Nanobody edits against a NifB/NifX family protein

The target is a NifB/NifX family molybdenum-iron cluster-binding protein from Desulfobacterales, or possibly one domain of it.

Target sequence: MRVAVAVWKDRISPVFDVSRDILVLDIENGIITGKHGERFASDNSAHKLTRLAELRVQKLICGAISQPLADMLTSNGIKTLSFIAGGIEEVIAAYLAGNLPNPALSMPGCCSRRRRSRREVGLGRYRKNTWDTGETTNQKDK

Starting nanobody (the binder), numbered sequentially like the target: QVQLVESGGGLVQPGRSLRLSCAASGYDIKFYAMAWYRQAPGKQRELVASINFLGITDYADSVKGRFTISRDNGKNTVYLQMNSLKPEDTAVYYCNVYGLDYWGQGTQVTVSS

Backbone model:
């Protein structure tokens, strides 16, 4: 399984739409078997989508992400764990343990309360994808 | 908001062809994967074909070699060319933005002698 982590210095990058650096992880049976850095050439959403697809990334761990970019990724088979905050090693350890999302590693106001993802698409009033699910994306699992 | 409108369904004889269209509005589909699903009476909705933003396609085994999904991003439209139709292809066909909860209302395809 190939996972990308949006990074800035030693932390999760706050906003994916303007993030340039990712850490690409190869994970097999809960163990990291490889990792390397990649850098986007621009902030352009189409470029980022294309680059993640070329790298065969299956999942993205990131901070804030715009709804259009999140939808593009999810539609094209890249699942997102968004609105994550914290140190890279701490976040990766939590991911491998099956502990994301986690309130201690979430951006303020994103989890176990009101969520920004998918609320305006009919979820804020009748809840199609509850904000207490394990995913912070506004997508359903594929 | 995304709206999807399917058309081109109908009643046809076995062995004949139909072309379904899915006109999208509200979003530019250029950077999204698009899909056709179908649902026969009393059955679960099943994926028939998908096409990603790069034009890479995937098909259910039951339709491989007979059906072709395509897209025209300039018309914001997705197509399903259905050749060599069989009675078991009878279903309501739905257009979907793959991986997202955006669905059309469906178009009926009936294959009967």
């Amino acid at each position: 399984m190939r996972v990308a982590v949006a990074v800035w210095k030693d932390r999760i990058s706050p906003v994916f739409d303007v993030s340039r650096d990712i850490l690409v992880l190869d994970i097999e049976n809960g163990i990291i078997t490889g990792k390397h850095g990649e850098r986007f050439a621009s902030d352009n959403s189409a470029h980022k989508l294309t680059r993640l697809a070329e790298l065969r990334v299956q999942k993205l761990i990131c901070g804030a992400i715009s709804q259009p970019l999140a939808d593009m990724l999810t539609s094209n088979g890249i699942k997102t764990l968004s609105f994550i905050a914290g140190g890279i090693e701490e976040v990766i350890a939590a991911y491998l343990a099956g502990n994301l999302p986690n309130p201690a590693l979430s951006m303020p106001g994103c989890c176990s309360r009101r969520r920004r993802s998918r609320r305006e698409v009919g979820l804020g009033r009748y809840r199609k994808n509850t904000w207490d699910t394990g995913e912070t994306t506004n997508q359903k699992d594929k | 908001q995304v709206q999807l409108v399917e058309s081109g369904g109908g009643l046809v004889q076995p062995g004949r062809s139909l072309r379904l269209s899915c006109a999208a509005s509200g979003y530019d589909i250029k950077f999204y994967a698009m899909a056709w699903y179908r649902q026969a009476p009393g059955k679960q909705r099943e994926l028939v074909a998908s096409i990603n933003f790069l034009g890479i396609t995937d098909y259910a085994d039951s339709v491989k070699g007979r059906f072709t999904i395509s897209r025209d991003n300039g018309k914001n439209t997705v197509y399903l060319q259905m050749n060599s139709l069989k009675p078991e292809d009878t279903a309501v066909y739905y257009c979907n933005v793959y991986g997202l909860d955006y669905w059309g209302q469906g178009t009926q395809v009936t294959v009967s002698s």

All structures here are computed, and the effect of each edit is inferred from a predicted interface rather than measured.

1. Q: Does Y32W, in the binder's CDR1, give the target a stronger predicted partner than the reference, meaning the best design so far (here, the starting one)?

A: No, a far weaker one. Binder Y32 rests against D71, M72 and S75 on a target helix, whereas the tryptophan mutant cannot be placed on the target with confidence. Tryptophan is still aromatic, but its larger ring system may not fit where tyrosine does. The reference keeps Y32.

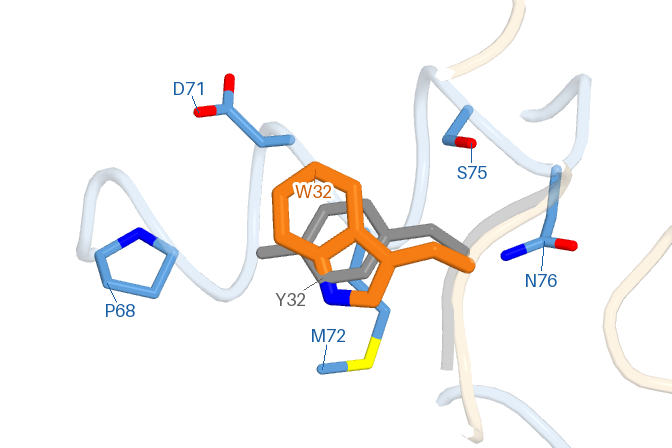
Y32W near target D71, M72 and S75, with the old side chain in gray, the new one in orange and target residues in blue. Each close-up shows one of several predicted models, with close polar atoms joined by dashes; the discussion ignores those that don't recur across predictions.

2. Q: Weaker or stronger in the prediction: the binder with G99Y in CDR3?

A: Neither. Binder G99 only grazes target T74 and K142, while the tyrosine lies against target T74, S75 and G77. There is evidently room for a ring, but the added contact brings no clear gain, so G99 stays.

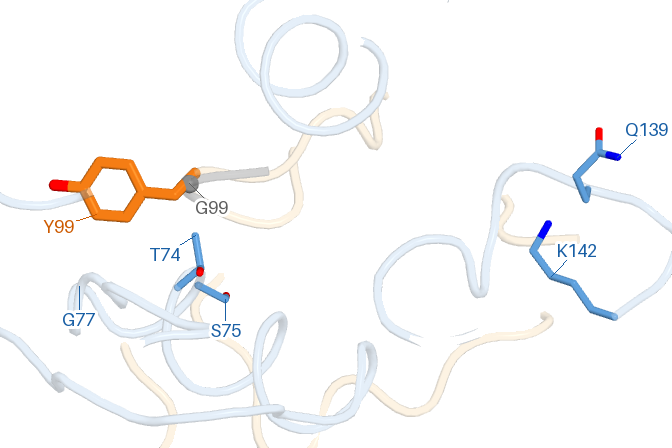
G99Y beside target T74, S75 and G77.

3. Q: Is predicted binding lower or higher after A33L in CDR1 and L100R in CDR3?

A: Much lower. In the reference, binder A33 hydrogen-bonds through the backbone to target S75 and sits against N76, while binder L100 touches target D71, T74 and S75. The mutant has no reliable docked position. Leucine may crowd the close approach at 33, but the arginine could also be responsible. Both edits are dropped.

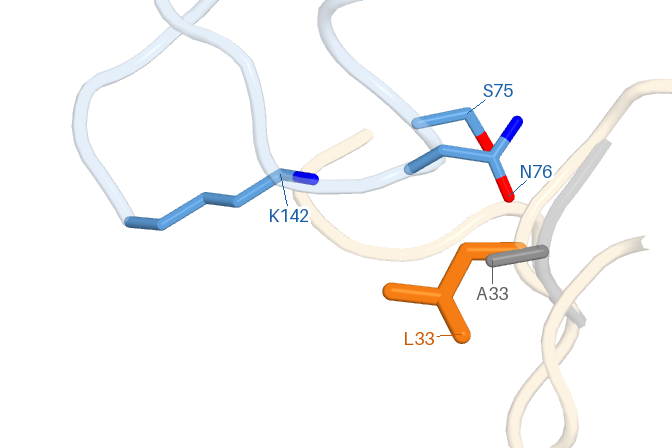
A33L near target S75 and N76, with the mutant laid onto the reference's pose.

4. Q: If the reference acquires F31Y in CDR1 and Y98R in CDR3, which way is binding expected to move?

A: Upward, most likely. Binder Y31 does what phenylalanine did, covering the nonpolar target residues A46, L49 and M72 and making a backbone hydrogen bond to N76. Binder R98 keeps the backbone hydrogen bond to target S75 and gives up tyrosine's contact with target K142. These contacts do not explain the gain, and neither edit can be credited alone. The mutant becomes the reference.

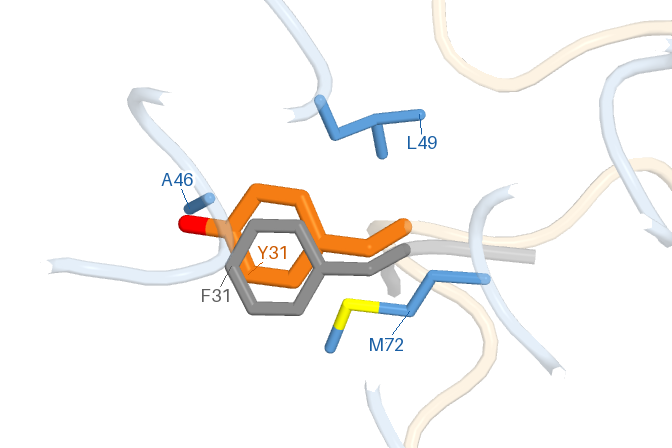
F31Y against target A46, L49 and M72.

5. Q: Do Y31E and Y32K, both in CDR1, give the target a stronger modelled partner than the reference?

A: No, a much weaker one. The binder's tyrosines cover target A46, L49 and M72 from position 31, and D71, M72 and S75 from position 32. With charged side chains in their place, no convincing complex emerges. Burying charges against leucine and methionine is costly, which may account for the loss. The tyrosines stay.

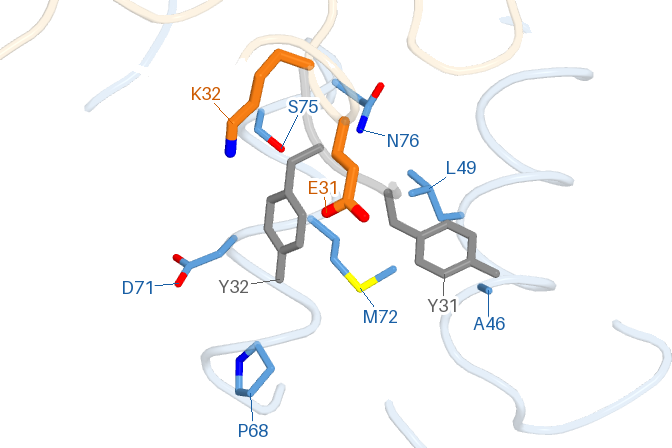
Y31E and Y32K near target A46, L49, D71, M72 and S75.

6. Q: Weaker or stronger, as computed: the binder with Y32K alone?

A: Far weaker. Even with binder Y31 intact, the docking becomes uncertain. Lysine could in principle pair with target D71, but it apparently cannot replace the flat ring lying across D71, M72 and S75. This edit alone is enough to cause a loss like the previous one, and it is discarded.

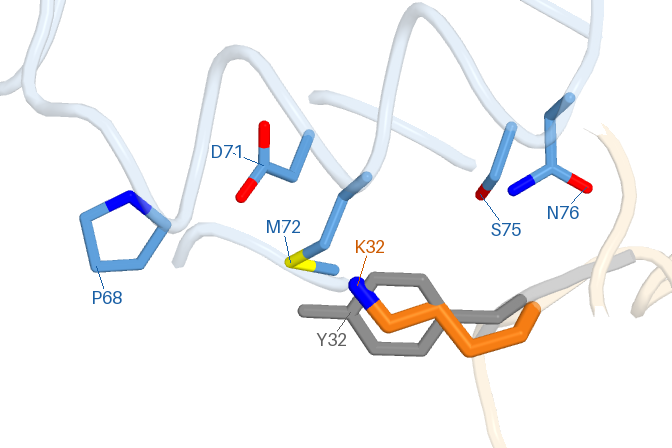
Y32K near target D71, M72 and S75.

7. Q: Is modelled binding lower or higher after the CDR1 edits Y31L and Y32T?

A: Much lower. The binder shifts, though L31 still reaches target A46, L49 and M72 and keeps the backbone hydrogen bond to N76. Binder T32 loses tyrosine's contacts with target D71 and M72 and only brushes S75 and N76. The short threonine is therefore the likelier cause, although the leucine may contribute. Neither edit is kept.

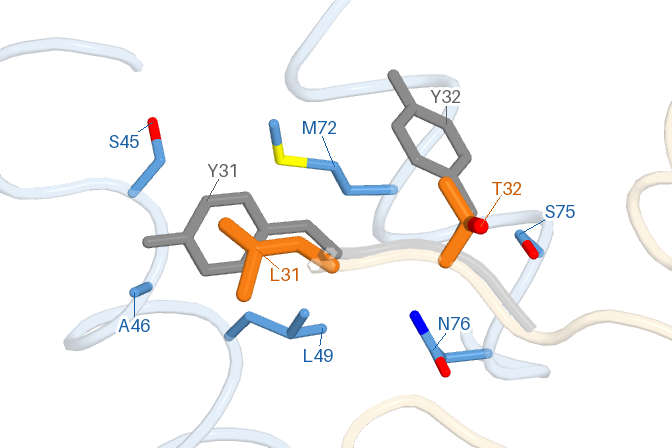
Y31L and Y32T near target A46, L49, M72, S75 and N76, with the old binder laid onto the new pose.

8. Q: Suppose the reference takes on R98F and Y102F in CDR3: where does predicted binding go?

A: Sharply downward, most likely. The binder settles differently, and the backbone hydrogen bond from its residue 98 to target S75 gives way to a faint touch. Binder residue 102 also loses its marginal contact with target D71. Since tyrosine at 98 supports that hydrogen bond in the starting design, an aromatic ring there is not a sufficient explanation. The edits cannot be separated, and the reference stands.

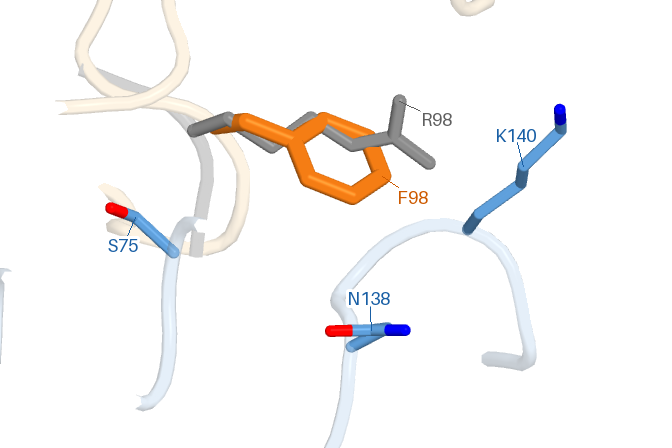
R98F near target S75, with the old binder laid onto the new pose.

9. Q: Are Y32R in CDR1 and G99I in CDR3 predicted to give the target a stronger partner than the reference?

A: No, a far weaker one. The edits remove the binder's ring from target D71, M72 and S75 and put a branched side chain where glycine just reaches target T74. No dependable binding arrangement results. The earlier losses at 32 make arginine a suspect, but isoleucine might also strain the loop. Both are left behind.

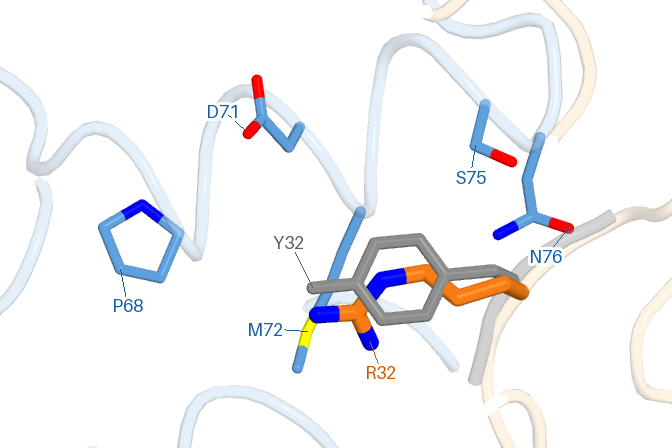
Y32R near target D71, M72 and S75, with the mutant laid onto the reference's pose.

10. Q: Weaker or stronger, by prediction: the binder with R98E and Y102P in CDR3?

A: Much weaker. In the reference, binder R98 makes its backbone hydrogen bond to target S75 and binder Y102 lightly touches target D71; the mutant's placement is too uncertain to read contacts from. Glutamate reverses a charge near a helix that carries the acidic D71, and proline restricts the backbone at the base of the loop. Either could do harm, and neither is adopted.

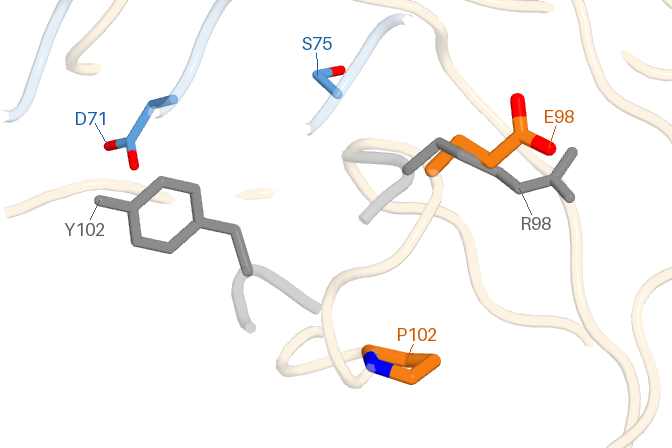
R98E and Y102P near target D71 and S75, with the mutant laid onto the reference's pose.

11. Q: Is computed binding lower or higher after R98S in CDR3?

A: Neither; it is essentially the same. Serine at binder position 98 preserves the backbone hydrogen bond to target S75, as arginine and tyrosine do. This suggests that the position needs neither length nor positive charge, provided the backbone stays in place. With nothing gained, the reference retains R98.

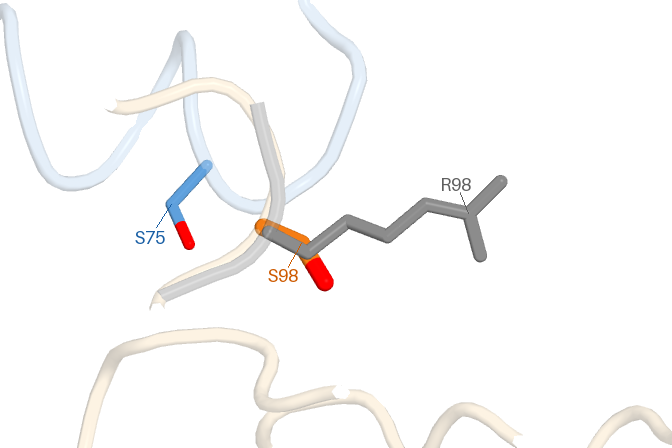
R98S beside target S75, with the old binder laid onto the new pose.

12. Q: If the reference acquires F53L in CDR2 and L100K in CDR3, in which direction should predicted binding move?

A: Upward, most likely. The binder shifts, and its L53 keeps the contact with target L49 and N76 and the backbone hydrogen bond to N76, while giving up T50 and A53. The neighbouring binder residue L54 now meets target A53 and E54. At binder position 100, leucine's contact with target D71 and T74 is exchanged for lysine lying against D71 and forming a salt bridge with it. The charge pairing and the CDR2 repacking may each help, but their shares are unknown. This mutant is the new reference.

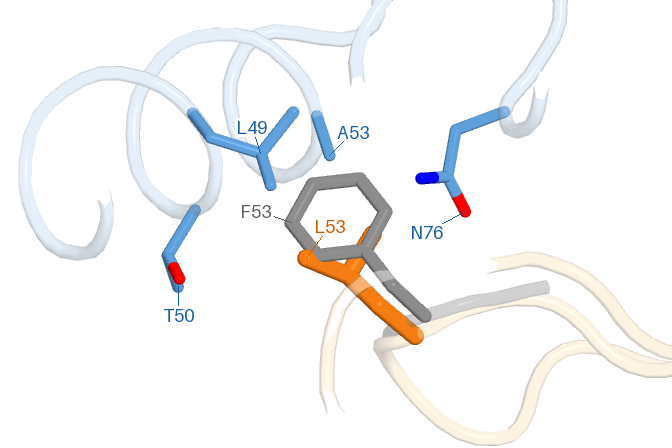
F53L near target L49, T50, A53 and N76, with the old binder laid onto the new pose.

13. Q: Does K100F in CDR3 give the target a stronger predicted partner than the reference?

A: No, a much weaker one. The binder's phenylalanine still touches target D71 but cannot form a salt bridge. The binder also moves, and its R98 loses the backbone hydrogen bond to target S75. Leucine serves at 100 in earlier designs, so the loss may reflect the bulky ring as well as the missing charge. K100 stays.

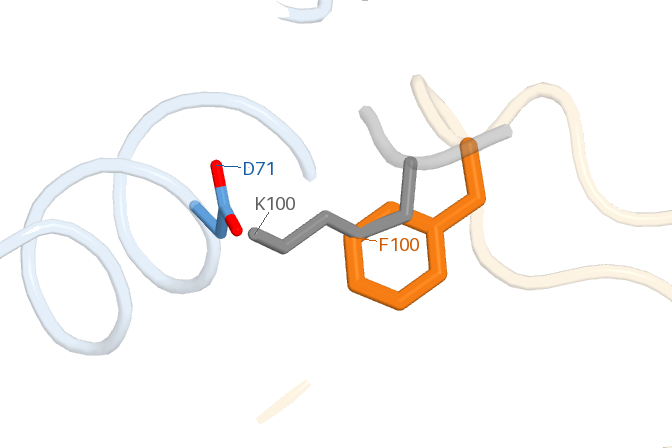
K100F beside target D71, with the old binder laid onto the new pose.

14. Q: Weaker or stronger, as modelled: the binder with I56R in CDR2?

A: Stronger. Binder I56 has no consistent contact with the target, whereas the longer arginine hydrogen-bonds to the backbone of target A53. It also lies against the target's own R56, in a loop, bringing like charges close. Arginines can stack despite their charge, and the new contacts appear to outweigh any repulsion. The edit joins the reference.

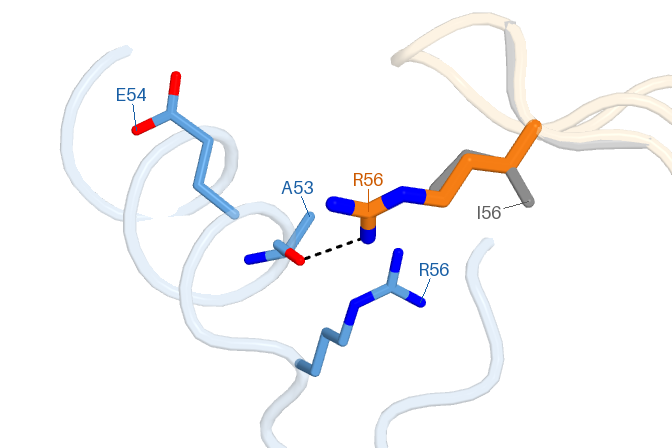
Binder edit I56R near target A53, E54 and R56, with the old binder laid onto the new pose.

15. Q: Is expected binding lower or higher after Y32H in CDR1 and K100H in CDR3?

A: Far lower. Binder Y32 covers target D71, M72 and S75, and binder K100 pairs with D71; with histidines there, no trustworthy complex is predicted. Histidine is smaller than tyrosine and, unlike lysine, mostly uncharged at neutral pH, so both interactions may suffer. The reference is unchanged.

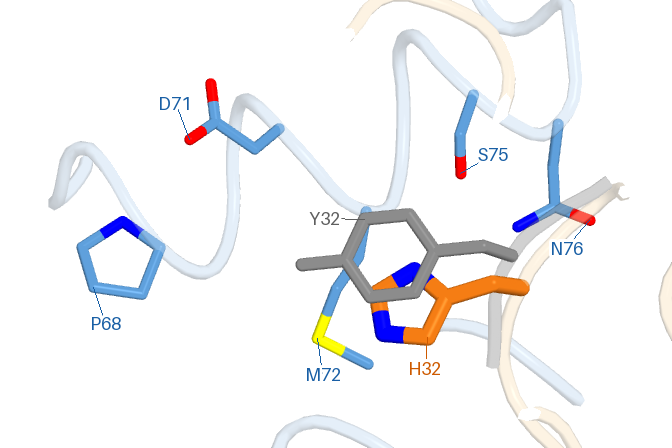
Y32H near target D71, M72 and S75.

The best design overall is mutant 14, carrying F31Y, F53L, I56R, Y98R and L100K. Its interface is confidently modelled, and it is predicted to bind far better than the starting nanobody.

Final sequence: QVQLVESGGGLVQPGRSLRLSCAASGYDIKYYAMAWYRQAPGKQRELVASINLLGRTDYADSVKGRFTISRDNGKNTVYLQMNSLKPEDTAVYYCNVRGKDYWGQGTQVTVSS

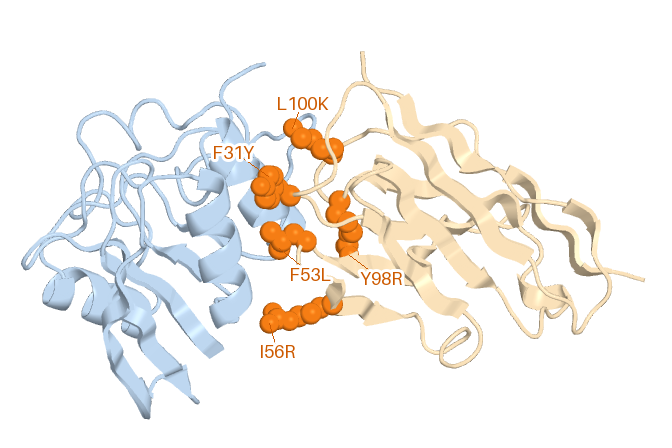
The final complex, with the target in pale blue, the binder in pale orange and the side chains that differ from the start as orange spheres.

Against this target, the predictions favor a binder that covers the helical surface around target L49, M72 and S75. In CDR1, that means an aromatic ring at 31 over target A46, L49 and M72, and tyrosine at 32 across target D71, M72 and S75. Alanine is the safer choice at 33, though its replacement is never tested alone. Backbone hydrogen bonds link binder 31 and 53 to target N76, and binder 33 and 98 to target S75; arginine and serine serve about equally at 98.

Around this core, the favored design has leucines at binder 53 and 54 against the helix bearing target L49, A53 and E54, arginine at 56 reaching the backbone of target A53, and lysine at 100 paired with target D71. The predictions argue most strongly against replacing binder Y32, since every mutant that does so fares far worse, and against phenylalanine in place of K100. Paired changes at binder 98 and 102 also look risky, and the extra contact from tyrosine at 99 offers no predicted advantage.